Q: An asparagine sits between two aspartates in a loop of our target, a DUF5348 domain-containing protein from Paenibacillaceae. The binder is an antibody Fv.

Target: MKSPKTTKATFILKYDNGIDRWGYPLDNEDWSKDYFHCGDVFLLKIGEQMLKCHIEMDNDWYIISGNQRFRLHPREHYEIIIL

Starting design: VH: EVQLVQSGPELKKPGASVKVSCKASGYLFTDSLINWVRQAPGQGLEWMGWIKARTGKTTYADDFKGRFVFSLDTSVSTAYLQISSLKAEDTAVYYCERRPGPRNWGQGTLVTVSS VL: DIQVTQSPSSLSASVGDRVTITCITSTDVDDYLNWYQQKPGKVPKLLISGADILKPGVPSRFSGSGSGTDFTLTISSLQPEDVATYYCLQRDFSTSTFGQGTKVEIK

Backbone model:
């Protein structure tokens, strides 16, 4: 018997250096049509856990979960689930 | 294409005030962070601070807390820098810079303060 | 505010030379450091973000390296069009600080 798992698609959050925004690829050659804007919400995958967060930008792009904030590093890729 | 167009040069006497404008076009203004940067003649760049168009939240560098005020008019997609009690040392070019985006600088506004 | 010390303040080199410019920050800023180029009479241009991410359209002879407190901008083969003043900018969450600049000239 398999444990229940989320059926929502997992995407790879990546920095688009050309437009200075975070987004995720939909297929081999396309990005999502809706790059993230300040205030947008998603789940960030950390191991087997999912962290609900929203994205913001001051000097750098970062995410907020609760009262904690974390810089997004442009060279890193993050696993996310779109809500 | 995103563009930032700043107001023209200003010649002021010490003690006066000035308001520099930075008008944005070609994008959603409320999805912006506007930096202000100063460059005195023959000198380097100085970061002054920023204002978030979405919230109006501001941050100022230590040397620019006081006489320097950032503001917005979202109905005309414009950010403003107001400098009160002008001093000769305020003579500089003032730039606005917008994020996010690949082309982010206004052309600069020369403010000259002389007696 | 974080202090940023850029060196040298100026340099003169021949076309084809390798040029290195350094920035040292007063505290660990991870990789949140940008490099800008400003040609005389022009607005600054962002060359490199995040210490080593080359912006689109910037020639590949430019590169950045470093993390923490020590950062370097390198021009692998100086060209005449590279005559400019170069600035690093430290970007903390809420504040930024420019280095004092490095003027690059051709001999």
């Amino acid at each position: 018997m398999k444990s229940p798992k989320t059926t929502k698609a997992t995407f790879i959050l990546k920095y688009d250096n050309g437009i200075d925004r975070w987004g995720y690829p939909l297929d081999n050659e396309d990005w999502s049509k809706d790059y993230f804007h300040c205030g947008d919400v998603f789940l960030l995958k950390i191991g087997e856990q999912m962290l609900k967060c929203h994205i913001e930008m001051d000097n750098d792009w970062y995410i907020i979960s609760g009262n904690q904030r974390f810089r997004l590093h442009p060279r890193e890729h993050y696993e996310i689930i779109i809500l | 294409e995103v563009q930032l167009v700043q107001s023209g040069p200003e010649l002021k006497k010490p003690g006066a005030s000035v308001k520099v404008s930075c008008k944005a076009s070609g994008y959603l203004f409320t999805d912006s962070l506007i930096n202000w940067v100063r460059q005195a003649p023959g000198q380097g760049l100085e970061w002054m601070g920023w204002i978030k168009a979405r919230t109006g939240k501001t941050t100022y560098a230590d040397d620019f807390k006081g006489r320097f005020v950032f503001s917005l008019d979202t109905s005309v997609s414009t950010a403003y820098l107001q400098i009160s009690s002008l001093k000769a040392e305020d003579t500089a070019v003032y730039y606005c810079e917008r994020r996010p985006g690949p082309r982010n600088w206004g052309q600069g506004t020369l403010v000259t303060v002389s007696s | 505010d974080i202090q940023v010390t850029q060196s040298p303040s100026s340099l003169s080199a021949s076309v084809g030379d390798r040029v290195t410019i350094t920035c040292i920050t007063s505290t660990d800023v991870d990789d949140y450091l940008n490099w800008y180029q400003q040609k005389p009479g022009k607005v600054p241009k962002l060359l490199i973000s995040g210490a080593d991410i080359l912006k689109p359209g910037v020639p590949s002879r430019f590169s950045g390296s470093g993390s923490g407190t020590d950062f370097t901008l390198t021009i692998s083969s100086l060209q005449p069009e590279d005559v400019a003043t170069y600035y690093c900018l430290q970007r903390d969450f809420s504040t930024s600080t420019f280095g004092q600049g490095t003027k690059v000239e051709i001999k």

How does the antibody meet that asparagine?

A: Target N59 hydrogen-bonds to both CDR3 loops. On one side, the heavy chain meets target D20, R21, E56, M57 and D58; on the other, the light chain reaches target N17, R71 and R75. Every structure and binding outcome here comes from computation, not experiment. Numbering is sequential along each chain, and antibody residues are marked heavy or light. Each variant is compared with the baseline, the best design so far.

Q: Would light I53→M + light R91→H help or hurt the interaction?

A: Help, by prediction, and both mutations enter the baseline. In CDR-L2, light M53 still lies against target N17 and P74, but trades R75 for Y15. In CDR-L3, light H91 hydrogen-bonds to target D60, whereas the arginine bonds to the N59 backbone. Since they change together, neither gets individual credit.

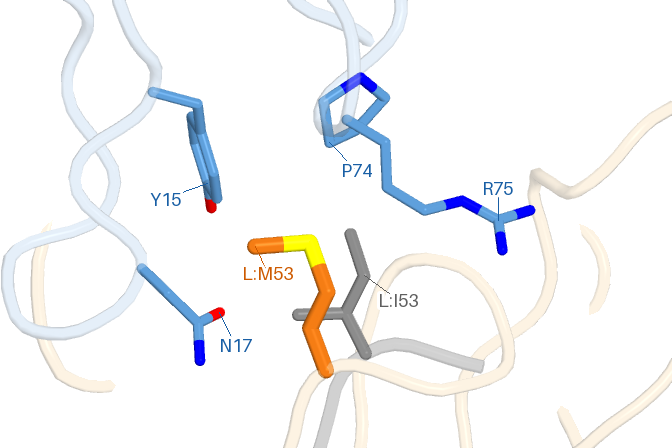
Light I53→M near target Y15, N17, P74 and R75, with the old side chain gray, the new one orange and target residues blue. Dashes in these pictures mark polar contacts in a single prediction; the text counts only contacts that most of the models share.

Q: Could heavy D31→E + heavy R99→E give a tighter hold?

A: No, the predicted hold is far looser, and no reliable pose emerges. In the baseline, heavy D31 forms a salt bridge with target R21, and heavy R99 with target D20. Reversing the latter charge in an acidic neighborhood probably causes repulsion, though the longer acid at heavy 31 may contribute.

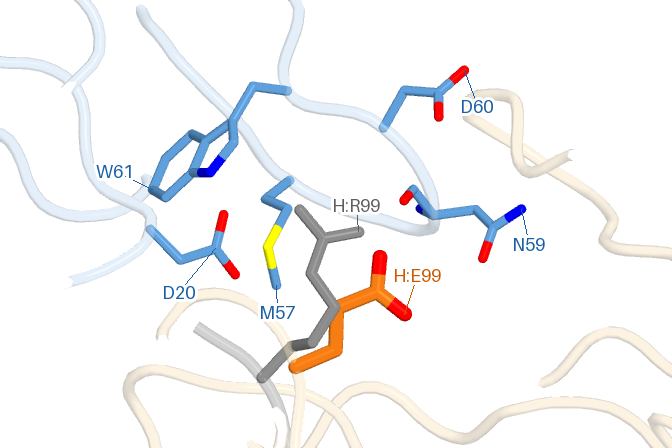
Heavy R99→E laid onto the baseline pose, with target D20, M57, N59 and D60.

Q: Would you expect light Y32→G to help engage the target?

A: No, modelled engagement seems unaffected, so the baseline stays. The CDR-L1 tyrosine rests against target R71 and H73 and hydrogen-bonds to the L72 backbone, while glycine only grazes R71. A new salt bridge from light D31 to target R71 may offset the loss.

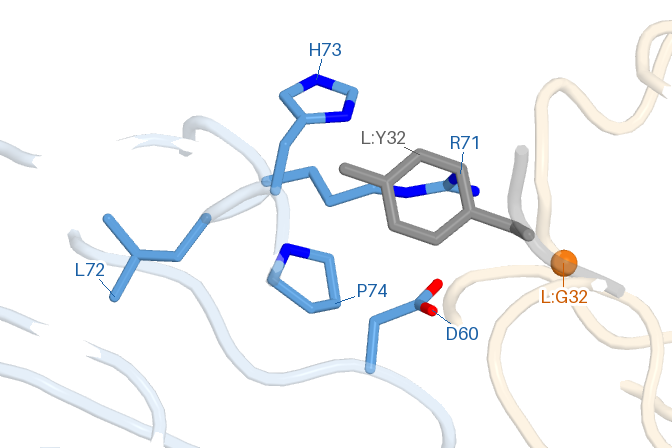
Light Y32→G beside target R71, L72 and H73.

Q: Would heavy L33→T help or hurt?

A: It is predicted to help, and is carried forward. Leucine at this CDR-H1 position simply leans on target M57 and D58. Threonine keeps touching D58 and hydrogen-bonds to the backbone of both, which suggests that this stretch of exposed main chain suits a small polar partner.

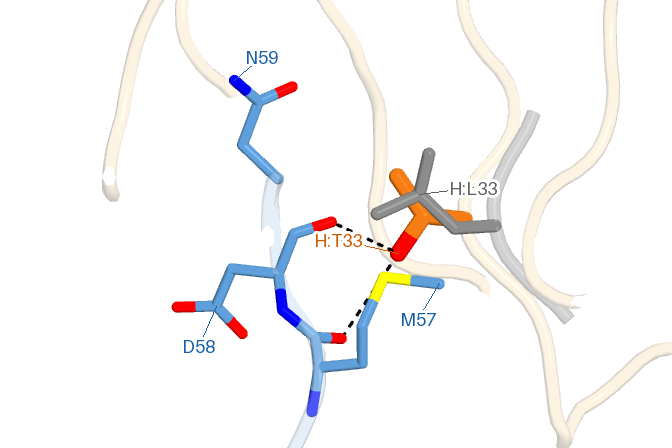
Heavy L33→T beside target M57, D58 and N59.

Q: Could light L54→T tighten the hold?

A: No, the computed hold stays similar, and the baseline keeps leucine. This CDR-L2 residue bonds to target N17 through its backbone, which works with either side chain.

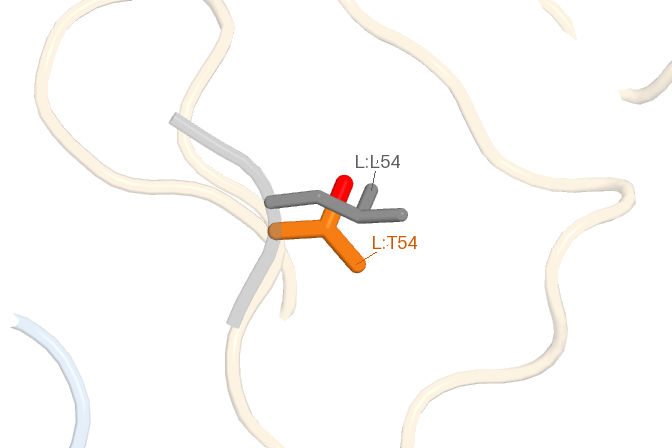
Light L54→T, with no target residue near enough to draw.

Q: Should light T95→A help engagement?

A: No, the prediction is about level, so it is not adopted. This CDR-L3 position hydrogen-bonds to target N59 through its main chain, and alanine preserves that bond.

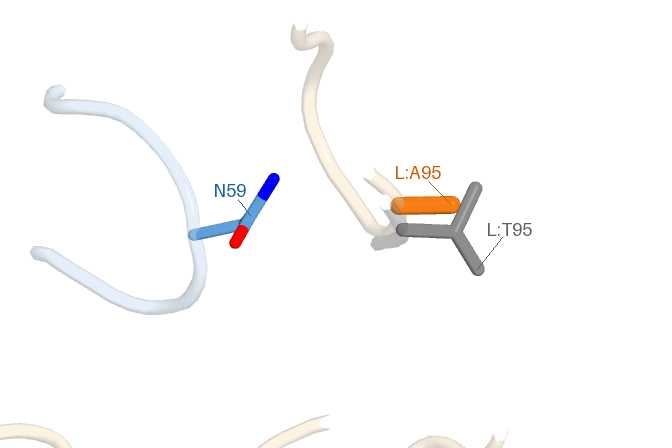
Light T95→A beside target N59.

Q: Would heavy G101→N + light D30→W + light D52→S + light F93→W help or hurt?

A: Hurt, and badly, in the prediction. The baseline has the heavy G101 backbone bonded to target D20, light D30 brushing target H73, light D52 paired with target R75, and light F93 nestled against target Y62, R69, F70 and R71. Added bulk or the lost charge could be responsible, but the variant has no dependable pose to show which.

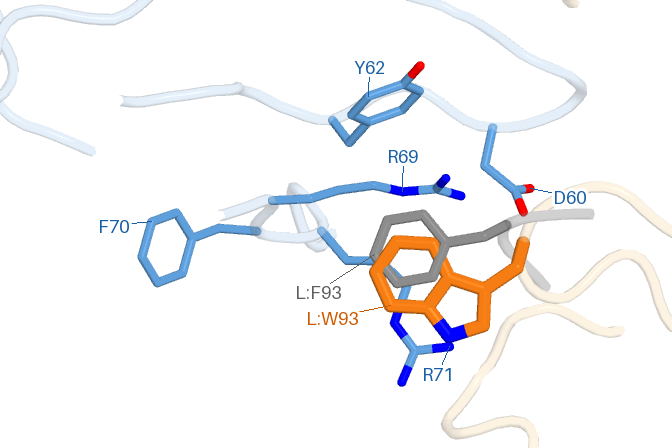
Light F93→W among target Y62, R69, F70 and R71.

Q: Could heavy T33→K + heavy R99→K + light D52→S + light M53→K give a tighter hold?

A: No, a far looser one is expected, with no settled placement. Lysines replace the heavy T33 hydroxyl at the target backbone, the heavy R99 group bridging target D20 and D60, and the light M53 surface against target Y15 and P74. Light 52 also loses the acid that pairs with target R75. Any of these could matter.

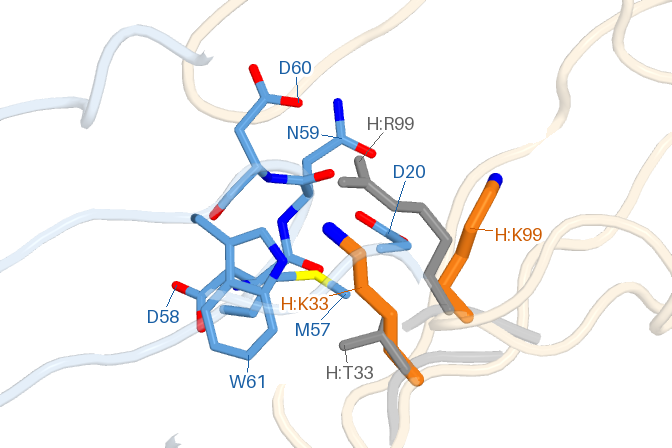
Heavy R99→K + heavy T33→K laid onto the baseline pose, with target D20, M57, D58 and D60.

Q: Would you expect heavy D31→R to help engagement?

A: No, it should hinder it severely, and the modelled pose becomes uncertain. This CDR-H1 aspartate pairs with target R21 and hydrogen-bonds to target H37. Arginine would bring a long, positive side chain up to another positive charge, a likely reason this mutation alone costs so much.

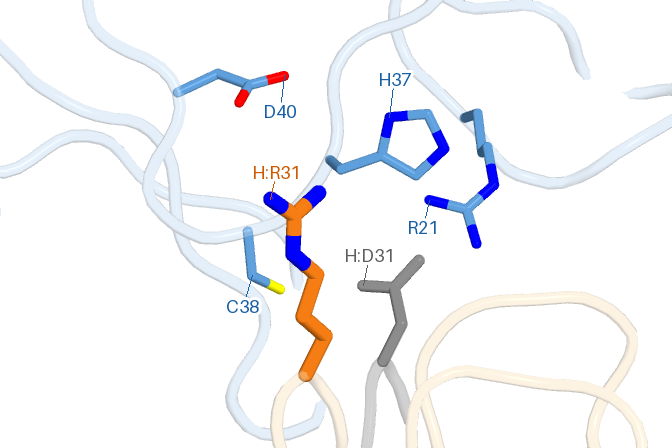
Heavy D31→R near target R21, H37, C38 and D40.

Q: Would light Y32→Q + light S49→K + light G50→R + light F93→N help or hurt?

A: Hurt, by a large computed margin. Light Q32 still touches target R71, but light N93 keeps only target Y62 from the phenylalanine's partners. Light K49, in the framework, pairs with target D20 and D60, and light R50 also pairs with D60. Meanwhile heavy R99 loses its bridges to those same acids, so the new charges may merely displace an existing partner.

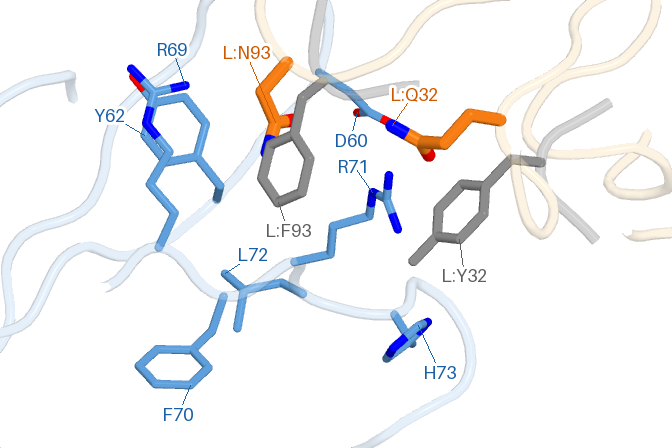
Light F93→N + light Y32→Q with target D60, Y62, R69, R71 and H73.

Q: Could light S94→T tighten the hold?

A: No, the predicted hold is much the same, and serine stays. Either residue at this CDR-L3 position only skims target N59, so the extra methyl seems to have little to do.

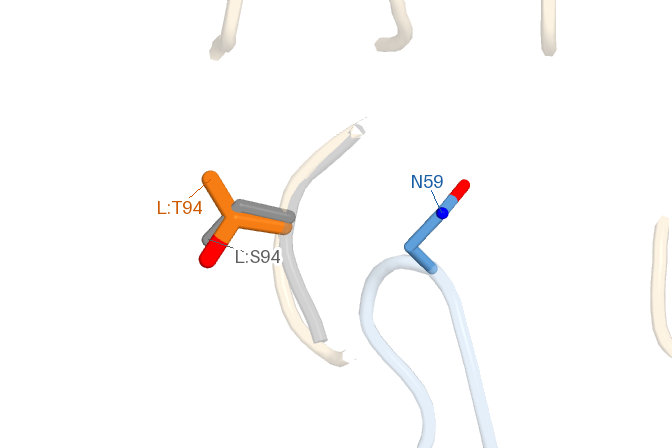
Light S94→T beside target N59.

Q: Should heavy K57→F help the antibody engage?

A: No, engagement looks unchanged in the model, so lysine remains. In CDR-H2 it pairs with target D58 but also sits near the positive target R69. Phenylalanine makes no lasting contact, so losing an attraction and a repulsion may cancel out.

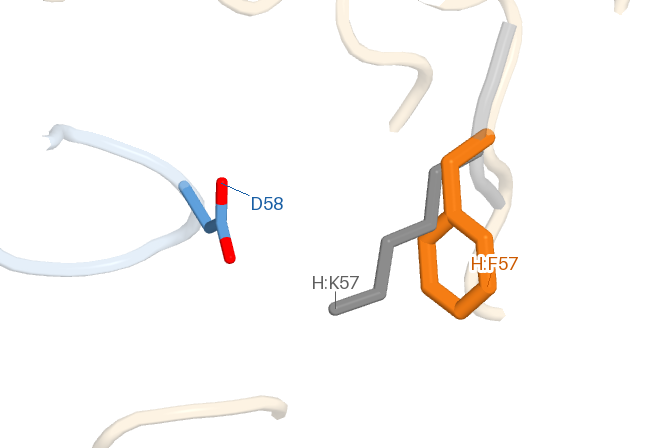
Heavy K57→F near target D58.

Q: Would light D92→M help or hurt?

A: Hurt, according to the prediction. The backbone hydrogen bond from this CDR-L3 residue moves from target N59 to R71, and heavy K52 and heavy K57 lose their salt bridges to target D58. Changes that far away suggest a shift in how the antibody sits.

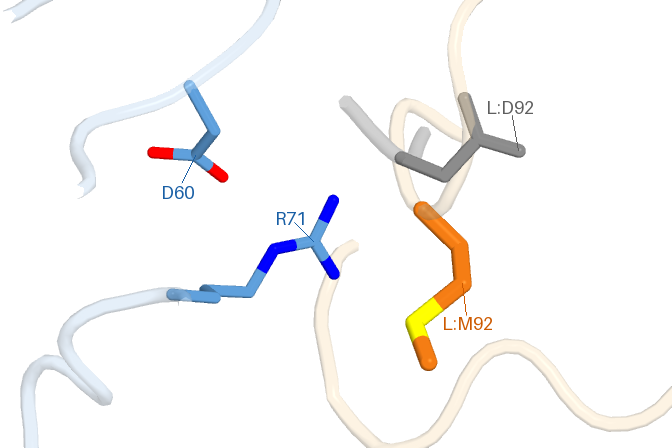
Light D92→M near target D60 and R71.

Q: Could light G50→Y give a tighter hold?

A: Yes, a tighter hold is predicted, and this becomes the baseline. Glycine in CDR-L2 offers only a backbone hydrogen bond to target R75. Tyrosine keeps it, lays its ring against target Y15, D60 and P74, and hydrogen-bonds to D60. Filling that space apparently outweighs the contacts that light S49 and light K55 lose with target N17.

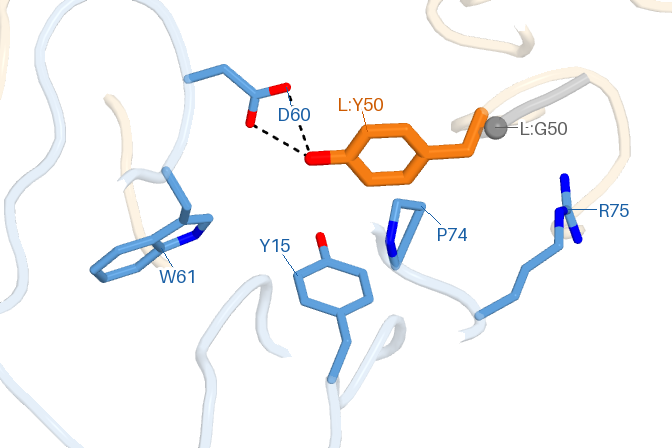
Light G50→Y among target Y15, D60, P74 and R75.

Q: Would you expect heavy K52→R + heavy P100→R to help?

A: No, they are expected to hinder engagement greatly. In CDR-H2, heavy K52 reaches target E56, D58 and the M57 backbone, while arginine retains only D58. In CDR-H3, heavy R100 gives up proline's fit against target M57 and W61, bonding to the D20 backbone but approaching the positive R21. Either mutation could account for the drop.

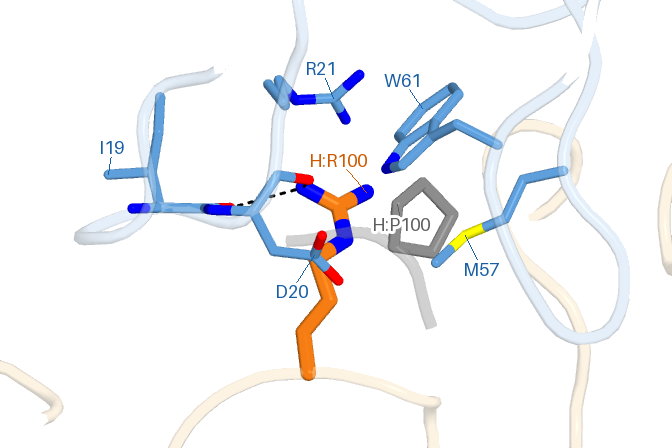
Heavy P100→R, with the baseline laid onto the new pose, near target D20, R21, M57 and W61.

Q: Would heavy K57→E help or hurt?

A: Neither, really, in the prediction, and the baseline stands. Glutamate exchanges the salt bridge with target D58 for one with target R69. With phenylalanine also tolerated, this position seems to need no particular charge.

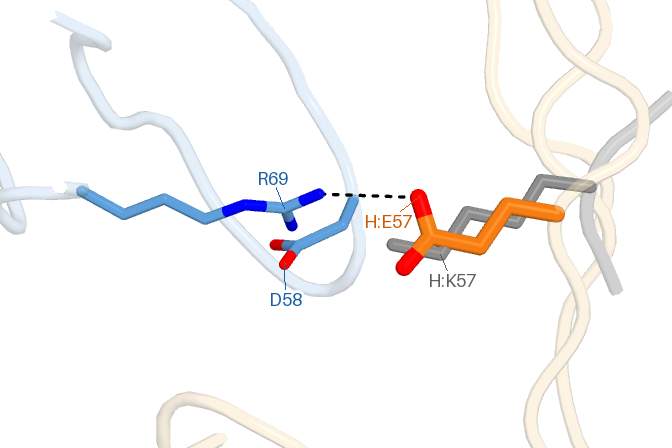
Heavy K57→E near target D58 and R69.

Q: Could heavy N35→P + heavy R103→G + light Y32→T + light L54→T tighten the hold?

A: Yes, the computed hold is tighter, and all four are kept. Their own contacts explain little. Heavy 35 loses a faint touch on target N59, heavy 103 has no stable contact either way, light T32 still meets target R71, and light T54 retains its backbone bond to target N17. The gain may be indirect: light D30 and light D31 now pair with target R71, although light Y50 loses its hydrogen bond to target D60.

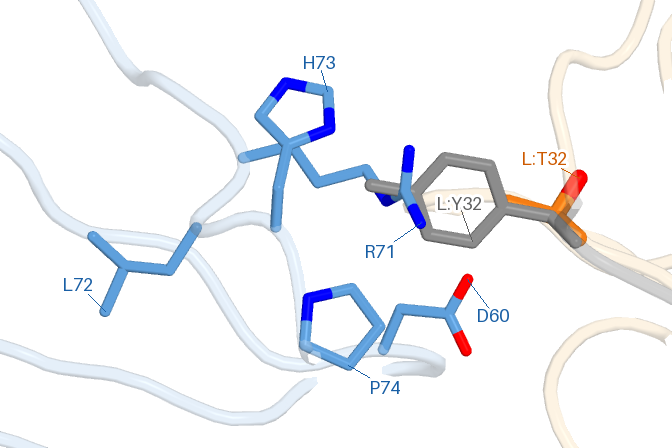
Light Y32→T near target R71, L72 and H73.

Q: Should heavy T33→S help engagement?

A: No, predicted engagement is about the same, so threonine stays. Serine loses the packing against target D58 but preserves the hydrogen bonds to the M57 and D58 backbone, pointing to the hydroxyl as the useful feature.

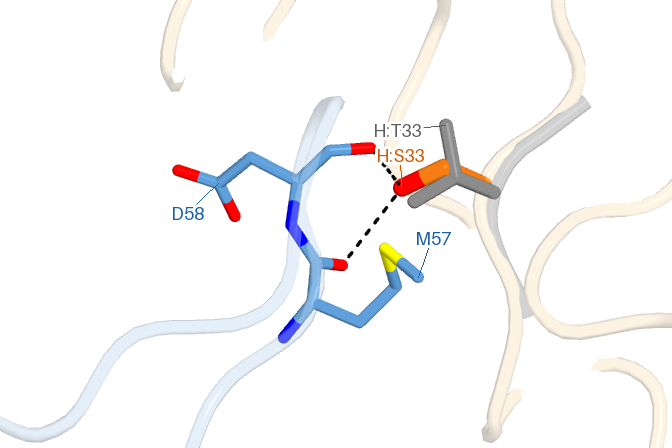
Heavy T33→S beside target M57 and D58.

Q: Which design comes out best overall?

A: The one carrying heavy L33→T + heavy N35→P + heavy R103→G + light Y32→T + light G50→Y + light I53→M + light L54→T + light R91→H. It is predicted to bind far better than the starting design, with a confidently modelled interface.

Final design: VH: EVQLVQSGPELKKPGASVKVSCKASGYLFTDSTIPWVRQAPGQGLEWMGWIKARTGKTTYADDFKGRFVFSLDTSVSTAYLQISSLKAEDTAVYYCERRPGPGNWGQGTLVTVSS VL: DIQVTQSPSSLSASVGDRVTITCITSTDVDDTLNWYQQKPGKVPKLLISYADMTKPGVPSRFSGSGSGTDFTLTISSLQPEDVATYYCLQHDFSTSTFGQGTKVEIK

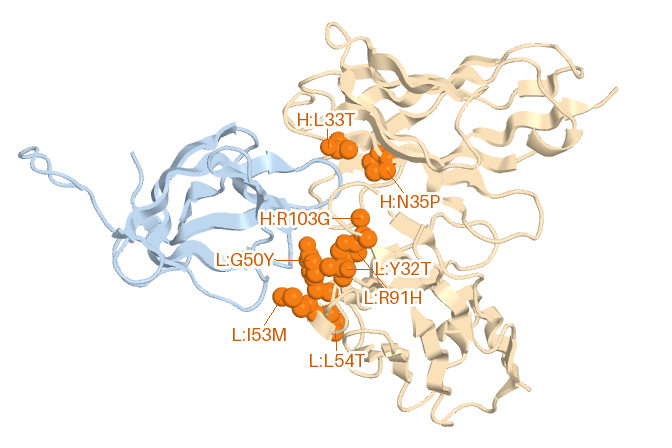
The final complex, with the target pale blue, the antibody pale orange and side chains that differ from the start as orange spheres.

Q: What does this target want from a binder?

A: The predictions favor surrounding target N59 with hydrogen bonds, many from the CDR-L3 backbone, and matching the charges around it. In the best design, heavy K52 and heavy R99 face the target's acids, while aspartates at heavy 31 and light 30, 31 and 52 face its arginines. Single mutations most clearly support a small hydroxyl side chain at heavy 33, tyrosine at light 50, and keeping aspartate at heavy 31 and light 92. Heavy P100, light M53 and light F93 supply nonpolar packing, and light H91 bonds to target D60, though the evidence for these, as for heavy K52 and heavy R99, comes from combined mutations.

Heavy 57 and light 32, 54, 94 and 95 tolerate the substitutions tried singly. The predictions argue against placing a positive charge beside target R21 and, less directly, against reversing heavy R99 or adding basic residues that compete for its partners.